# An antibody Fv against shark si:dkey-51e6.1

This site posed a mixed chemical problem: aromatic side chains that could be buried lay close to lysines, an arginine and acidic groups, which are costly to cover without polar partners. The target was si:dkey-51e6.1 isoform X2 from the shark family Hemiscylliidae, possibly a single domain of that protein.

Target sequence: MAGLSAVADVQIDPDGVFKYILVRVSRRGGSEHKDIVRGTKTAEFHNNIFEKLAPEMEKLELECKCLGGGKIDHNSKEKKIRVFGVSTVSYLLQFLRHSERVLGKQITPSLWKN

Starting Fv: VH: EVKLEESGGGLVQPGGSMKLSCAASGFPIGDISVDWVRQSPEKGLEWVAEIKSKLLNGAIHYAESVKGRFTVSRDDSKSSVYLQMNSLRAEDTGIYYCSGDDFDYWGQGTLVTVSA VL: QVVLTQSPGIMSASPGEKVTITCSASSSIDYIYWFQQKPGTSPKLWIYSTRPASSGVPARFRGSGSGTSYSLTISRMEAEDAATYYCQQKGIDYATFGGGTKLEIK

Predicted structure:
Amino acid sequence: MAGLSAVADVQIDPDGVFKYILVRVSRRGGSEHKDIVRGTKTAEFHNNIFEKLAPEMEKLELECKCLGGGKIDHNSKEKKIRVFGVSTVSYLLQFLRHSERVLGKQITPSLWKN
Amino acid sequence: EVKLEESGGGLVQPGGSMKLSCAASGFPIGDISVDWVRQSPEKGLEWVAEIKSKLLNGAIHYAESVKGRFTVSRDDSKSSVYLQMNSLRAEDTGIYYCSGDDFDYWGQGTLVTVSA
Amino acid sequence: QVVLTQSPGIMSASPGEKVTITCSASSSIDYIYWFQQKPGTSPKLWIYSTRPASSGVPARFRGSGSGTSYSLTISRMEAEDAATYYCQQKGIDYATFGGGTKLEIK
């Protein structure tokens, strides 16, 4: 089934500060997966984004698990994206490298350090 | 309209117990992470505890100053989060806020006074 | 755990003046949040790192800084900006606030 390849890696609003979630999407019954980002100004809560996403993934016979979330500052004029509040370093690095290529925009990671 | 409302504050003696509630109106409280933040004239704002949304498996964390004395819980059927406070001390006095979805939403606060 | 130290504790500014409030971290962090609180009200998330947190935050507010040194700047003070401002950093399993800066209008 080619459903997983049809799922966009990043789908975020074009400009502003808004909520996002990082989601792992997996084939049902297999080990194949990819991590995706969804973000929108219209979400009142992070969970609203997942609630919209999950039925779409179900139609493709895919499972999804939220790995974390935060906020994005998307500056379309300067072609810059700043990402806040990701749950692990490995996912953040993988996501950032992929997102820069896909979006053609500079992404500045913001990590929780202490 | 999205609304959070704290209740349960009042006067309590040192060593006593008190339970605060954070009730959600207009949405299920499990949809958001909830943080308890308190405020006193001496310390300003101080983070106390959190419970993550159901999406993040309801993980719970506490400030070191309250660990072992305070317990956070959530009751989805009442759309509420609770802060059970035990072994209260004078330094626990303050206005207690519940704040939701990474501090985007705040209740009005409830006053807790710990005094002999 | 990161300790945030705000300076000054209290300050006054006339309308139109540039205001700068500082927040120093005990160890390097990636960003901070700024909260505004007016008397008798709950705190509001005001600046998310360097930018206004929502469209309701006037564009005259900006955050800046990196590492251990952060600032909140109001380019031109307005009477409605009188409030107490707190910086905050949030880790995976904890958060800490600065001590606050009370900003008054002259």
């Amino acid at each position: 089934m080619a459903g997983l390849s049809a799922v966009a890696d990043v789908q975020i609003d074009p400009d502003g500060v808004f909520k996002y979630i990082l989601v792992r999407v997996s084939r049902r019954g297999g080990s194949e997966h990819k991590d995706i980002v969804r973000g929108t100004k219209t979400a009142e809560f992070h969970n609203n984004i997942f609630e919209k996403l999950a039925p779409e993934m179900e139609k493709l016979e895919l499972e999804c698990k939220c790995l974390g979330g935060g906020k994005i500052d998307h500056n379309s004029k300067e072609k810059k994206i700043r990402v806040f509040g990701v749950s692990t370093v490995s996912y953040l690095l993988q996501f950032l490298r992929h997102s820069e290529r896909v979006l053609g925009k500079q992404i500045t990671p913001s990590l929780w350090k202490n | 309209e999205v609304k959070l409302e704290e209740s349960g504050g009042g006067l309590v003696q040192p060593g006593g117990s008190m339970k605060l509630s954070c009730a959600a109106s207009g949405f299920p409280i499990g949809d958001i992470s909830v943080d308890w933040v308190r405020q006193s004239p001496e310390k300003g704002l101080e983070w106390v505890a959190e419970i993550k949304s159901k999406l993040l498996n309801g993980a719970i964390h506490y400030a070191e100053s309250v660990k072992g004395r305070f317990t956070v819980s959530r009751d989805d059927s009442k759309s509420s989060v609770y802060l059970q406070m035990n072994s209260l001390r004078a330094e626990d006095t303050g206005i207690y806020y519940c704040s939701g979805d990474d501090f985007d939403y705040w209740g009005q606060g409830t006053l807790v006074t710990v005094s002999a | 755990q990161v300790v945030l130290t705000q300076s000054p504790g209290i300050m006054s500014a006339s309308p139109g003046e540039k205001v700068t409030i500082t927040c120093s971290a005990s160890s390097s962090i990636d960003y901070i949040y700024w909260f505004q609180q007016k008397p008798g009200t709950s705190p509001k998330l005001w600046i998310y790192s360097t930018r206004p947190a929502s469209s309701g935050v006037p564009a005259r507010f900006r955050g800046s800084g990196s590492g251990t040194s952060y600032s909140l700047t109001i380019s031109r003070m307005e009477a409605e900006d009188a409030a107490t401002y707190y910086c905050q950093q949030k880790g995976i399993d904890y958060a800490t606030f600065g001590g606050g800066t009370k900003l008054e209008i002259k």

Nothing was measured, and every structure and outcome here came from prediction. A script chose the swaps, and each step was made on, and compared with, the reference, meaning the best design up to then. Numbering runs sequentially along each chain. Binder residues are marked heavy or light, and all others belong to the target.

## The contacts around target Phe45 and Phe84

Step 1 changed heavy isoleucine 32 to leucine, in CDR-H1, where the isoleucine rested against target Phe45. The model said the swap weakened the interface. It could not place the complex reliably, so there were no new contacts to read. Leucine is just as large and greasy, which suggested that the position of the branch mattered.

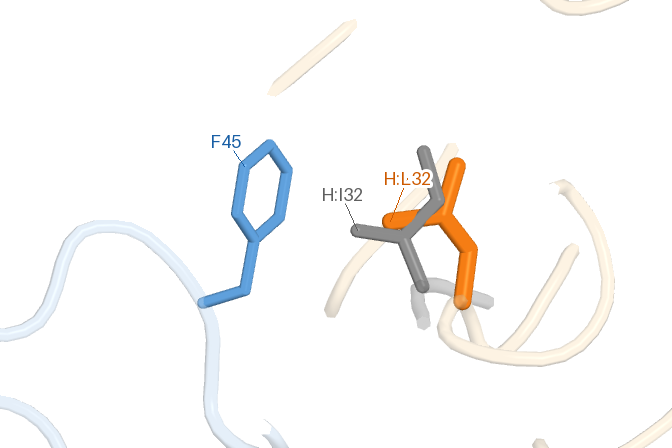
Heavy isoleucine 32 to leucine beside target Phe45, with the old side chain gray, the new one orange and target residues blue. These views use one predicted model apiece and draw its polar contacts as dashes; the discussion ignores those that don't recur across predictions.

Step 2 changed heavy phenylalanine 27 to aspartate and light tyrosine 48 to tryptophan. The phenylalanine lay against Phe45, and the tyrosine, a framework residue, against Lys71 and Phe84. The variant looked like a worse predicted binder than the reference, and its pose was uncertain. A charge may have been a poor neighbor for Phe45, or the larger ring may have crowded Phe84.

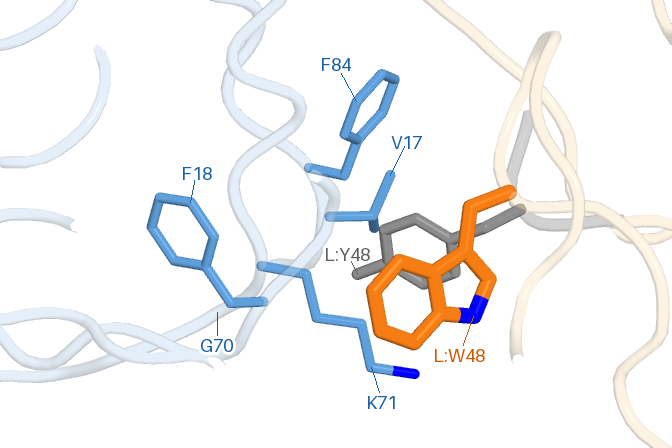
Light tyrosine 48 to tryptophan, with target Val17, Lys71 and Phe84.

Step 3 changed heavy aspartate 31 to asparagine and heavy aspartate 101 to tyrosine. Heavy Asp31 hydrogen-bonded to Asn47 and sat near the like charge of Glu51. Heavy Asp101, in CDR-H3, formed a salt bridge with Lys19, touched Phe45 and hydrogen-bonded to His46, including its backbone. Predicted binding suffered badly, and no dependable pose emerged. Tyrosine cannot replace a carboxylate in a salt bridge, making position 101 the likelier culprit, though the swaps were not separated here.

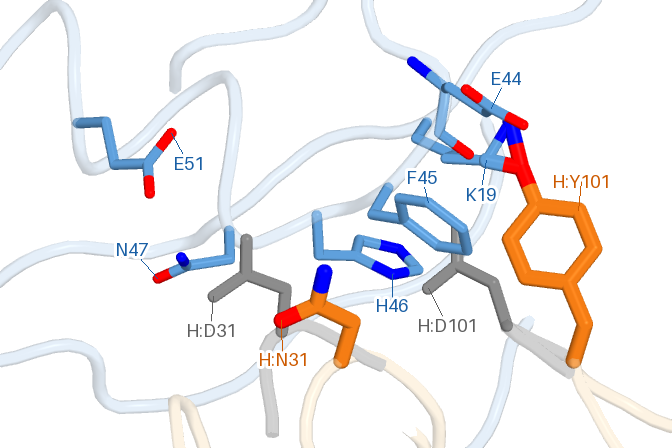
Heavy aspartate 101 to tyrosine and aspartate 31 to asparagine, with target Lys19, Phe45, His46, Asn47 and Glu51.

Step 4 changed heavy isoleucine 32 to tyrosine and light isoleucine 29 to arginine. The first touched Phe45, while the second had no lasting target contact. Placed in the reference, the pair shifted predicted binding very unfavorably and left the docking unresolved. Tyrosine may have been too bulky, or arginine may have disturbed CDR-L1 from within.

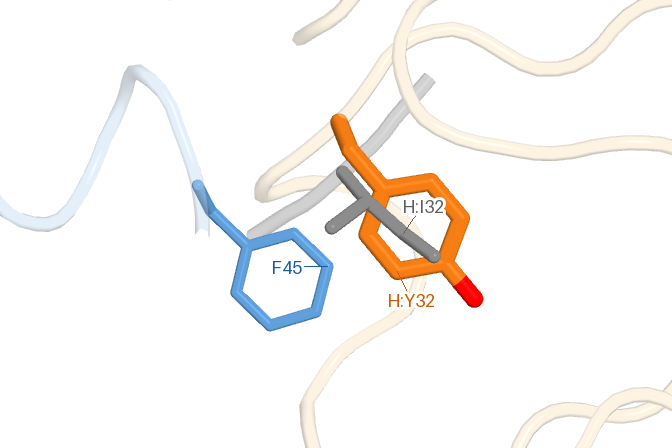
Heavy isoleucine 32 to tyrosine beside target Phe45.

Step 5 changed light tyrosine 48 to arginine and light threonine 50 to asparagine. The tyrosine covered Lys71 and Phe84, and the threonine made no consistent contact. Applied to the reference, the swaps disfavored modelled binding, with no trustworthy pose. Arginine would have brought positive charge toward Lys71 and Arg82. Both replacements of light Tyr48 were consistent with tyrosine suiting this spot, but each had come with a second swap.

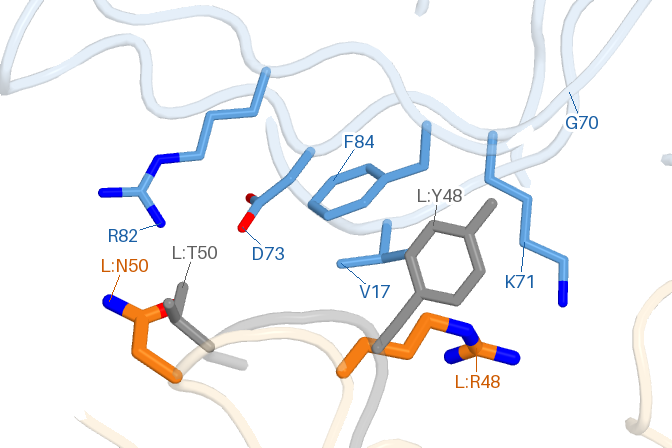
Light tyrosine 48 to arginine and threonine 50 to asparagine, with target Lys71, Asp73, Arg82 and Phe84.

Step 6 changed heavy isoleucine 32 to methionine, again at the contact with Phe45. The model reported a weaker interface and could not settle on a pose. With leucine and methionine each faring worse alone, hydrophobicity was evidently not enough. Isoleucine's compact, beta-branched shape probably fitted the contact or supported the loop.

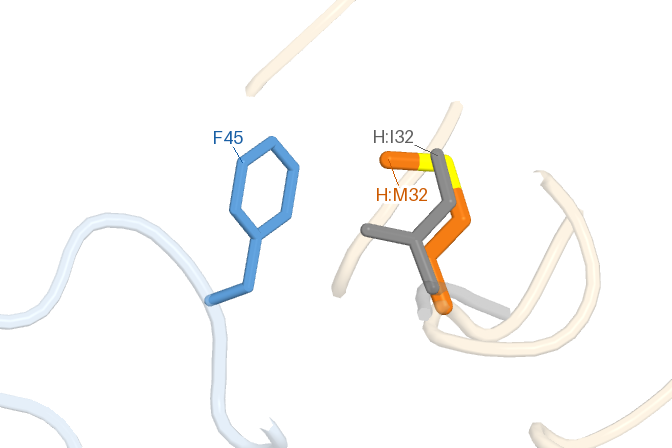
Heavy isoleucine 32 to methionine beside target Phe45.

## The light-chain edge

Step 7 changed light aspartate 30 to glycine and light isoleucine 92 to glutamate. The aspartate only grazed Arg82, Ser110, Leu111 and Lys113, and the isoleucine, in CDR-L3, leaned on Trp112. The variant looked like neither a better nor a worse predicted binder, and it was not kept. Light Glu92 still lay against Trp112, light Gly30 brushed Ser110 and Leu111, and light Arg51 picked up Val17. This edge seemed tolerant, perhaps because a charged tip could stay in water.

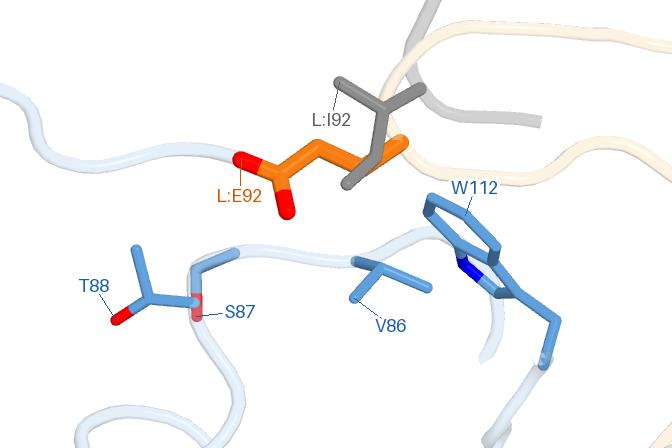
Light isoleucine 92 to glutamate, with target Val86, Ser87, Thr88 and Trp112.

## CDR-H2 and the surface around target Cys66

Step 8 changed heavy leucine 56 to phenylalanine and heavy aspartate 104 to glutamate. The leucine barely reached Cys66 and Gly68, and the aspartate formed salt bridges with Lys19 and Lys71. Predicted binding improved greatly, and this design became the reference.

Heavy Phe56 spread over His46, Cys66, Gly68 and Gly69, while heavy Glu104 kept only the bridge to Lys71. Nearby, heavy Leu55 gained His46, and heavy Asp101 came off Phe45. Heavy Asp31 moved onto Phe45 and away from Glu51, keeping its hydrogen bond to Asn47. Glycines leave backbone exposed for a flat ring to cover, a plausible source of the gain, although the glutamate's share was unknown.

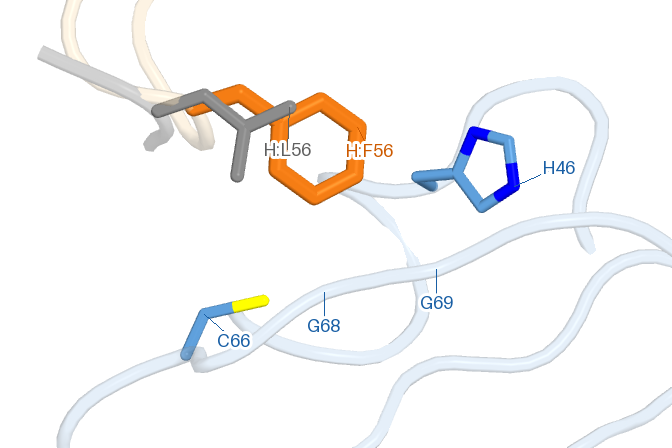
Heavy leucine 56 to phenylalanine, with target His46, Cys66, Gly68 and Gly69.

Step 9 changed heavy aspartate 31 to tryptophan and heavy leucine 55 to tryptophan. The aspartate touched Phe45 and hydrogen-bonded to Asn47, and the leucine nestled among His46, Phe50 and Cys66. In the reference, these swaps shifted modelled binding sharply for the worse. Heavy Trp31 lay on Phe45 and Asn47 without the hydrogen bond, and heavy Trp55 traded His46 for Asn47. Heavy Phe56 slid from Cys66 toward Ser87. The added bulk may have unseated CDR-H2, and a new salt bridge from heavy Asp102 to Lys71 did not compensate.

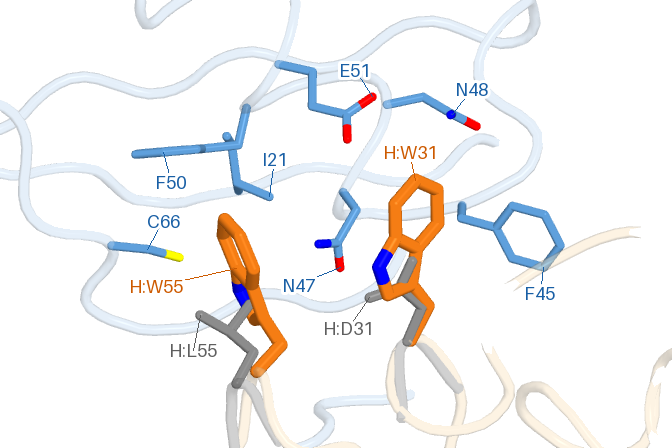
Heavy leucine 55 and aspartate 31 to tryptophan near target Phe45, Asn47, Phe50 and Cys66, with the old binder laid onto the new pose.

Step 10 changed heavy phenylalanine 56 to aspartate, replacing the ring that covered His46, Cys66, Gly68 and Gly69. Applied to the reference, it strongly disfavored predicted binding. Heavy Asp56 hydrogen-bonded to Ser87 and light Tyr31 reached Gly85, but all the ring's packing was gone. A small, charged group apparently could not stand in for that broad cover.

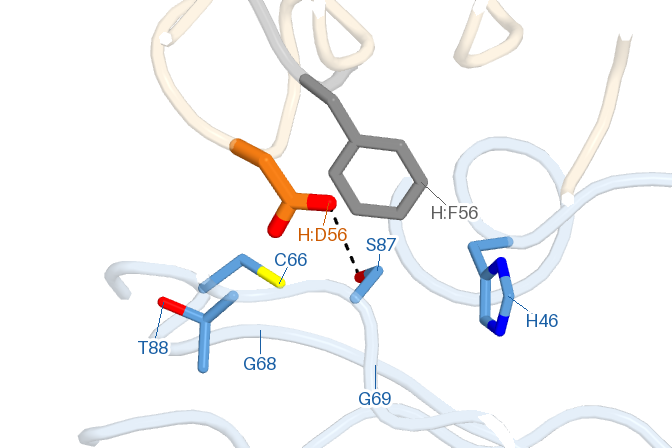
Heavy phenylalanine 56 to aspartate, with target His46, Cys66, Gly68, Gly69 and Ser87.

Step 11 changed heavy leucine 55 to serine and heavy tyrosine 105 to glutamate. The leucine contacted His46, Phe50 and Cys66, whereas the tyrosine by now only skimmed Glu44. The model said the pair weakened the interface severely. The pose shifted, heavy Ser55 touched only Asn47, and heavy Glu105 found no steady partner. Losing the leucine's nonpolar contacts was a likely cause, though placing an acid near Glu44 could have contributed.

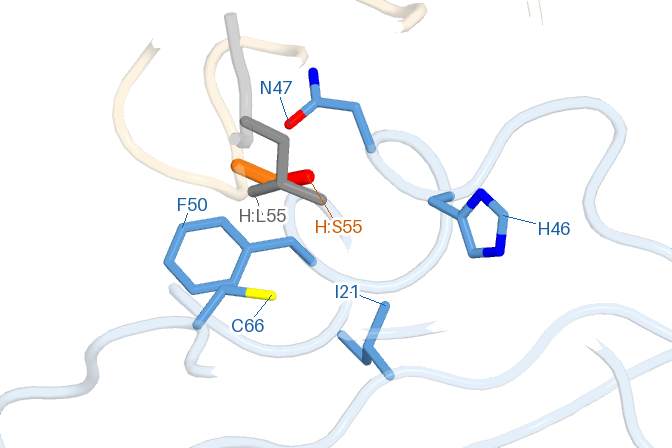
Heavy leucine 55 to serine, with target His46, Asn47, Phe50 and Cys66.

Step 12 changed heavy leucine 55 to asparagine alone, at the same contact with His46, Phe50 and Cys66. The variant looked like a much worse predicted binder and could not be docked with confidence. Asparagine is close to leucine in shape but polar. Together with the serine and tryptophan variants, this suggested a need for a nonpolar side chain of moderate size.

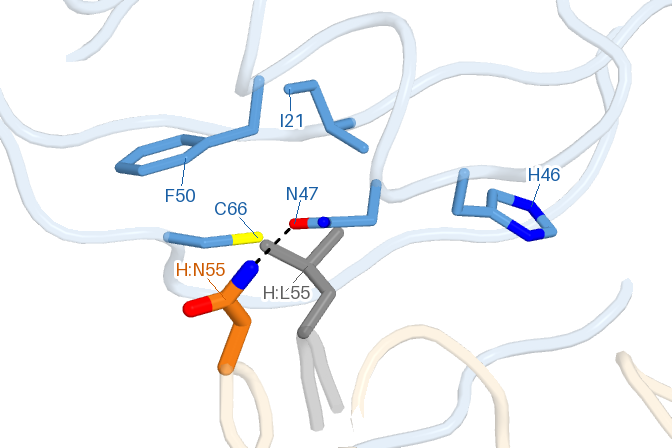
Heavy leucine 55 to asparagine, with target Ile21, His46, Phe50 and Cys66.

## Polar contacts of the two chains

Step 13 changed heavy aspartate 31 to asparagine, this time alone. The aspartate lay against Phe45 and hydrogen-bonded to Asn47. Predicted binding improved, and the variant became the reference.

Heavy Asn31 kept Phe45 but lost the hydrogen bond. The pose shifted, bringing heavy Phe56 onto Ser87, heavy Asn57 onto Val89 and light Asp30 onto Leu96. A neutral amide may have been cheaper to bury beside an aromatic ring, though the local contacts did not explain the wider movement. The result also pointed to heavy Tyr101 as the trouble in step 3, allowing for the different background.

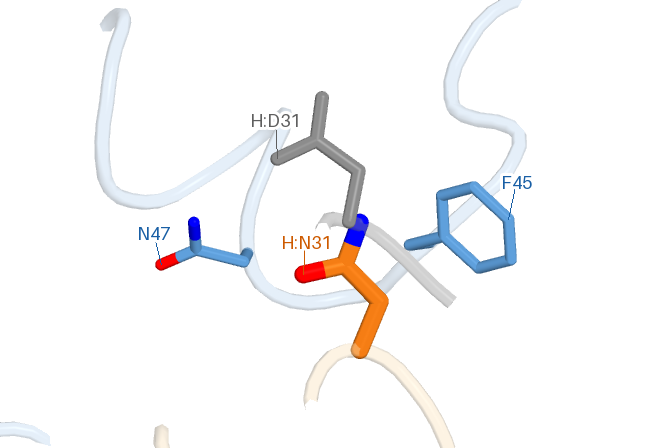
Heavy aspartate 31 to asparagine, with target Phe45 and Asn47.

Step 14 changed heavy glutamate 104 to glutamine and light tyrosine 31 to aspartate. The glutamate paired with Lys71. The tyrosine packed against Phe84, Gly85 and Leu96 and hydrogen-bonded to the backbone of Gly85 and Val86. Placed in the reference, the swaps shifted predicted binding unfavorably. Heavy Gln104 scarcely met Lys71, light Asp31 retained only Phe84, and light Arg51 lost Val17. Either the missing salt bridge or the missing tyrosine contacts could have accounted for the decline.

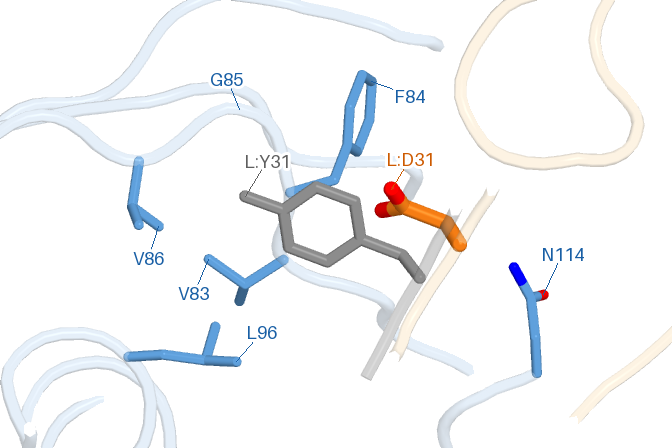
Light tyrosine 31 to aspartate, with target Phe84, Gly85, Val86 and Leu96.

## The target strand at Gly68 and Gly69

Step 15 changed heavy phenylalanine 56 to aspartate in the newer reference, where the ring touched Ser87 as well as His46, Cys66, Gly68 and Gly69. The swap strongly disfavored modelled binding. Heavy Asp56 again made only a hydrogen bond to Ser87. Heavy Asn31 regained Asn47, but the binder's contacts from heavy Asn57 to Val89, light Tyr31 to Leu96 and light Arg51 to Val17 disappeared. The ring therefore seemed to help seat both chains.

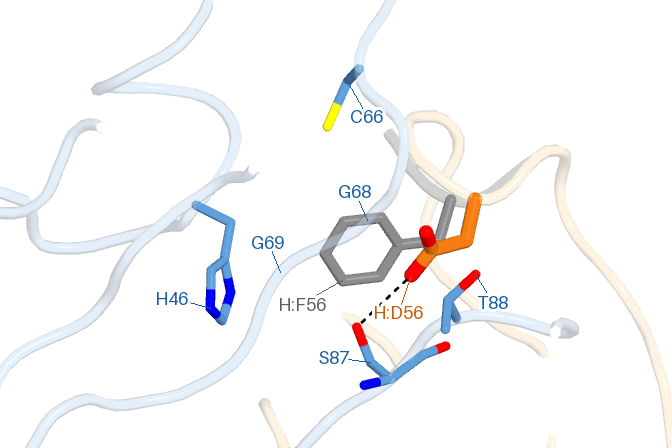
Heavy phenylalanine 56 to aspartate, with target His46, Cys66, Gly68, Gly69, Ser87 and Thr88.

Step 16 changed heavy phenylalanine 56 to isoleucine, exchanging the same ring for a branched aliphatic group. The model indicated a weaker interface, though less so than with aspartate. Heavy Ile56 rested on Ser87 and Thr88 and missed the glycines. New hydrogen bonds from heavy Asn31 to Asn47 and light Ser49 to Arg82 did not make up the loss. Nonpolar character appeared to help, but neither isoleucine nor the original leucine had the ring's reach.

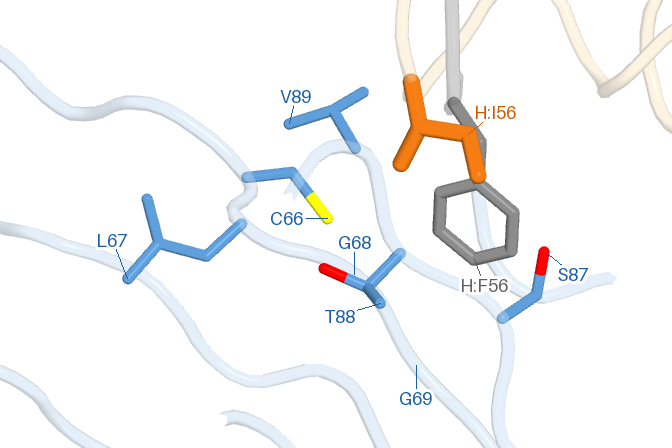
Heavy phenylalanine 56 to isoleucine, with target Cys66, Gly68, Gly69, Ser87 and Thr88.

## The resulting interface

The best design came from step 13. It carried heavy aspartate 31 to asparagine, heavy leucine 56 to phenylalanine and heavy aspartate 104 to glutamate. It was predicted to bind far better than the start, with a confidently modelled interface.

Final Fv: VH: EVKLEESGGGLVQPGGSMKLSCAASGFPIGNISVDWVRQSPEKGLEWVAEIKSKLFNGAIHYAESVKGRFTVSRDDSKSSVYLQMNSLRAEDTGIYYCSGDDFEYWGQGTLVTVSA VL: QVVLTQSPGIMSASPGEKVTITCSASSSIDYIYWFQQKPGTSPKLWIYSTRPASSGVPARFRGSGSGTSYSLTISRMEAEDAATYYCQQKGIDYATFGGGTKLEIK

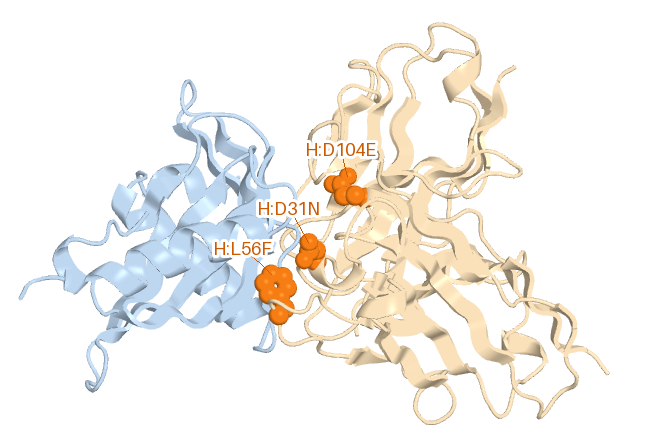
The final complex, with the target pale blue, the binder pale orange and the side chains that differ from the start as orange spheres.

## What the target wanted

The predictions favored, most clearly, a nonpolar pair in CDR-H2: mid-sized heavy Leu55 against His46, Phe50 and Cys66, and flat heavy Phe56 across Gly68 and Gly69. Around Phe45 they favored beta-branched heavy Ile32 and neutral heavy Asn31, with heavy Phe27 alongside.

Evidence for the rest came from paired swaps or contacts alone. The target's lysines were met by acids, with heavy Asp101 at Lys19 and heavy Asp102 and Glu104 at Lys71. Light Tyr31, Tyr33 and Tyr48 covered Phe84, while light Arg51 paired with Asp73 and light Asp30 with Arg97. Light positions 30 and 92 had seemed tolerant, but only in the starting pose.

The predictions argued against polar side chains at heavy 55 and 56, against other hydrophobic shapes at heavy 32, and, less firmly, against tryptophans at heavy 31 and 55 or removing the acids facing the lysines. In these models, new hydrogen bonds did not repay the loss of well-fitted nonpolar packing.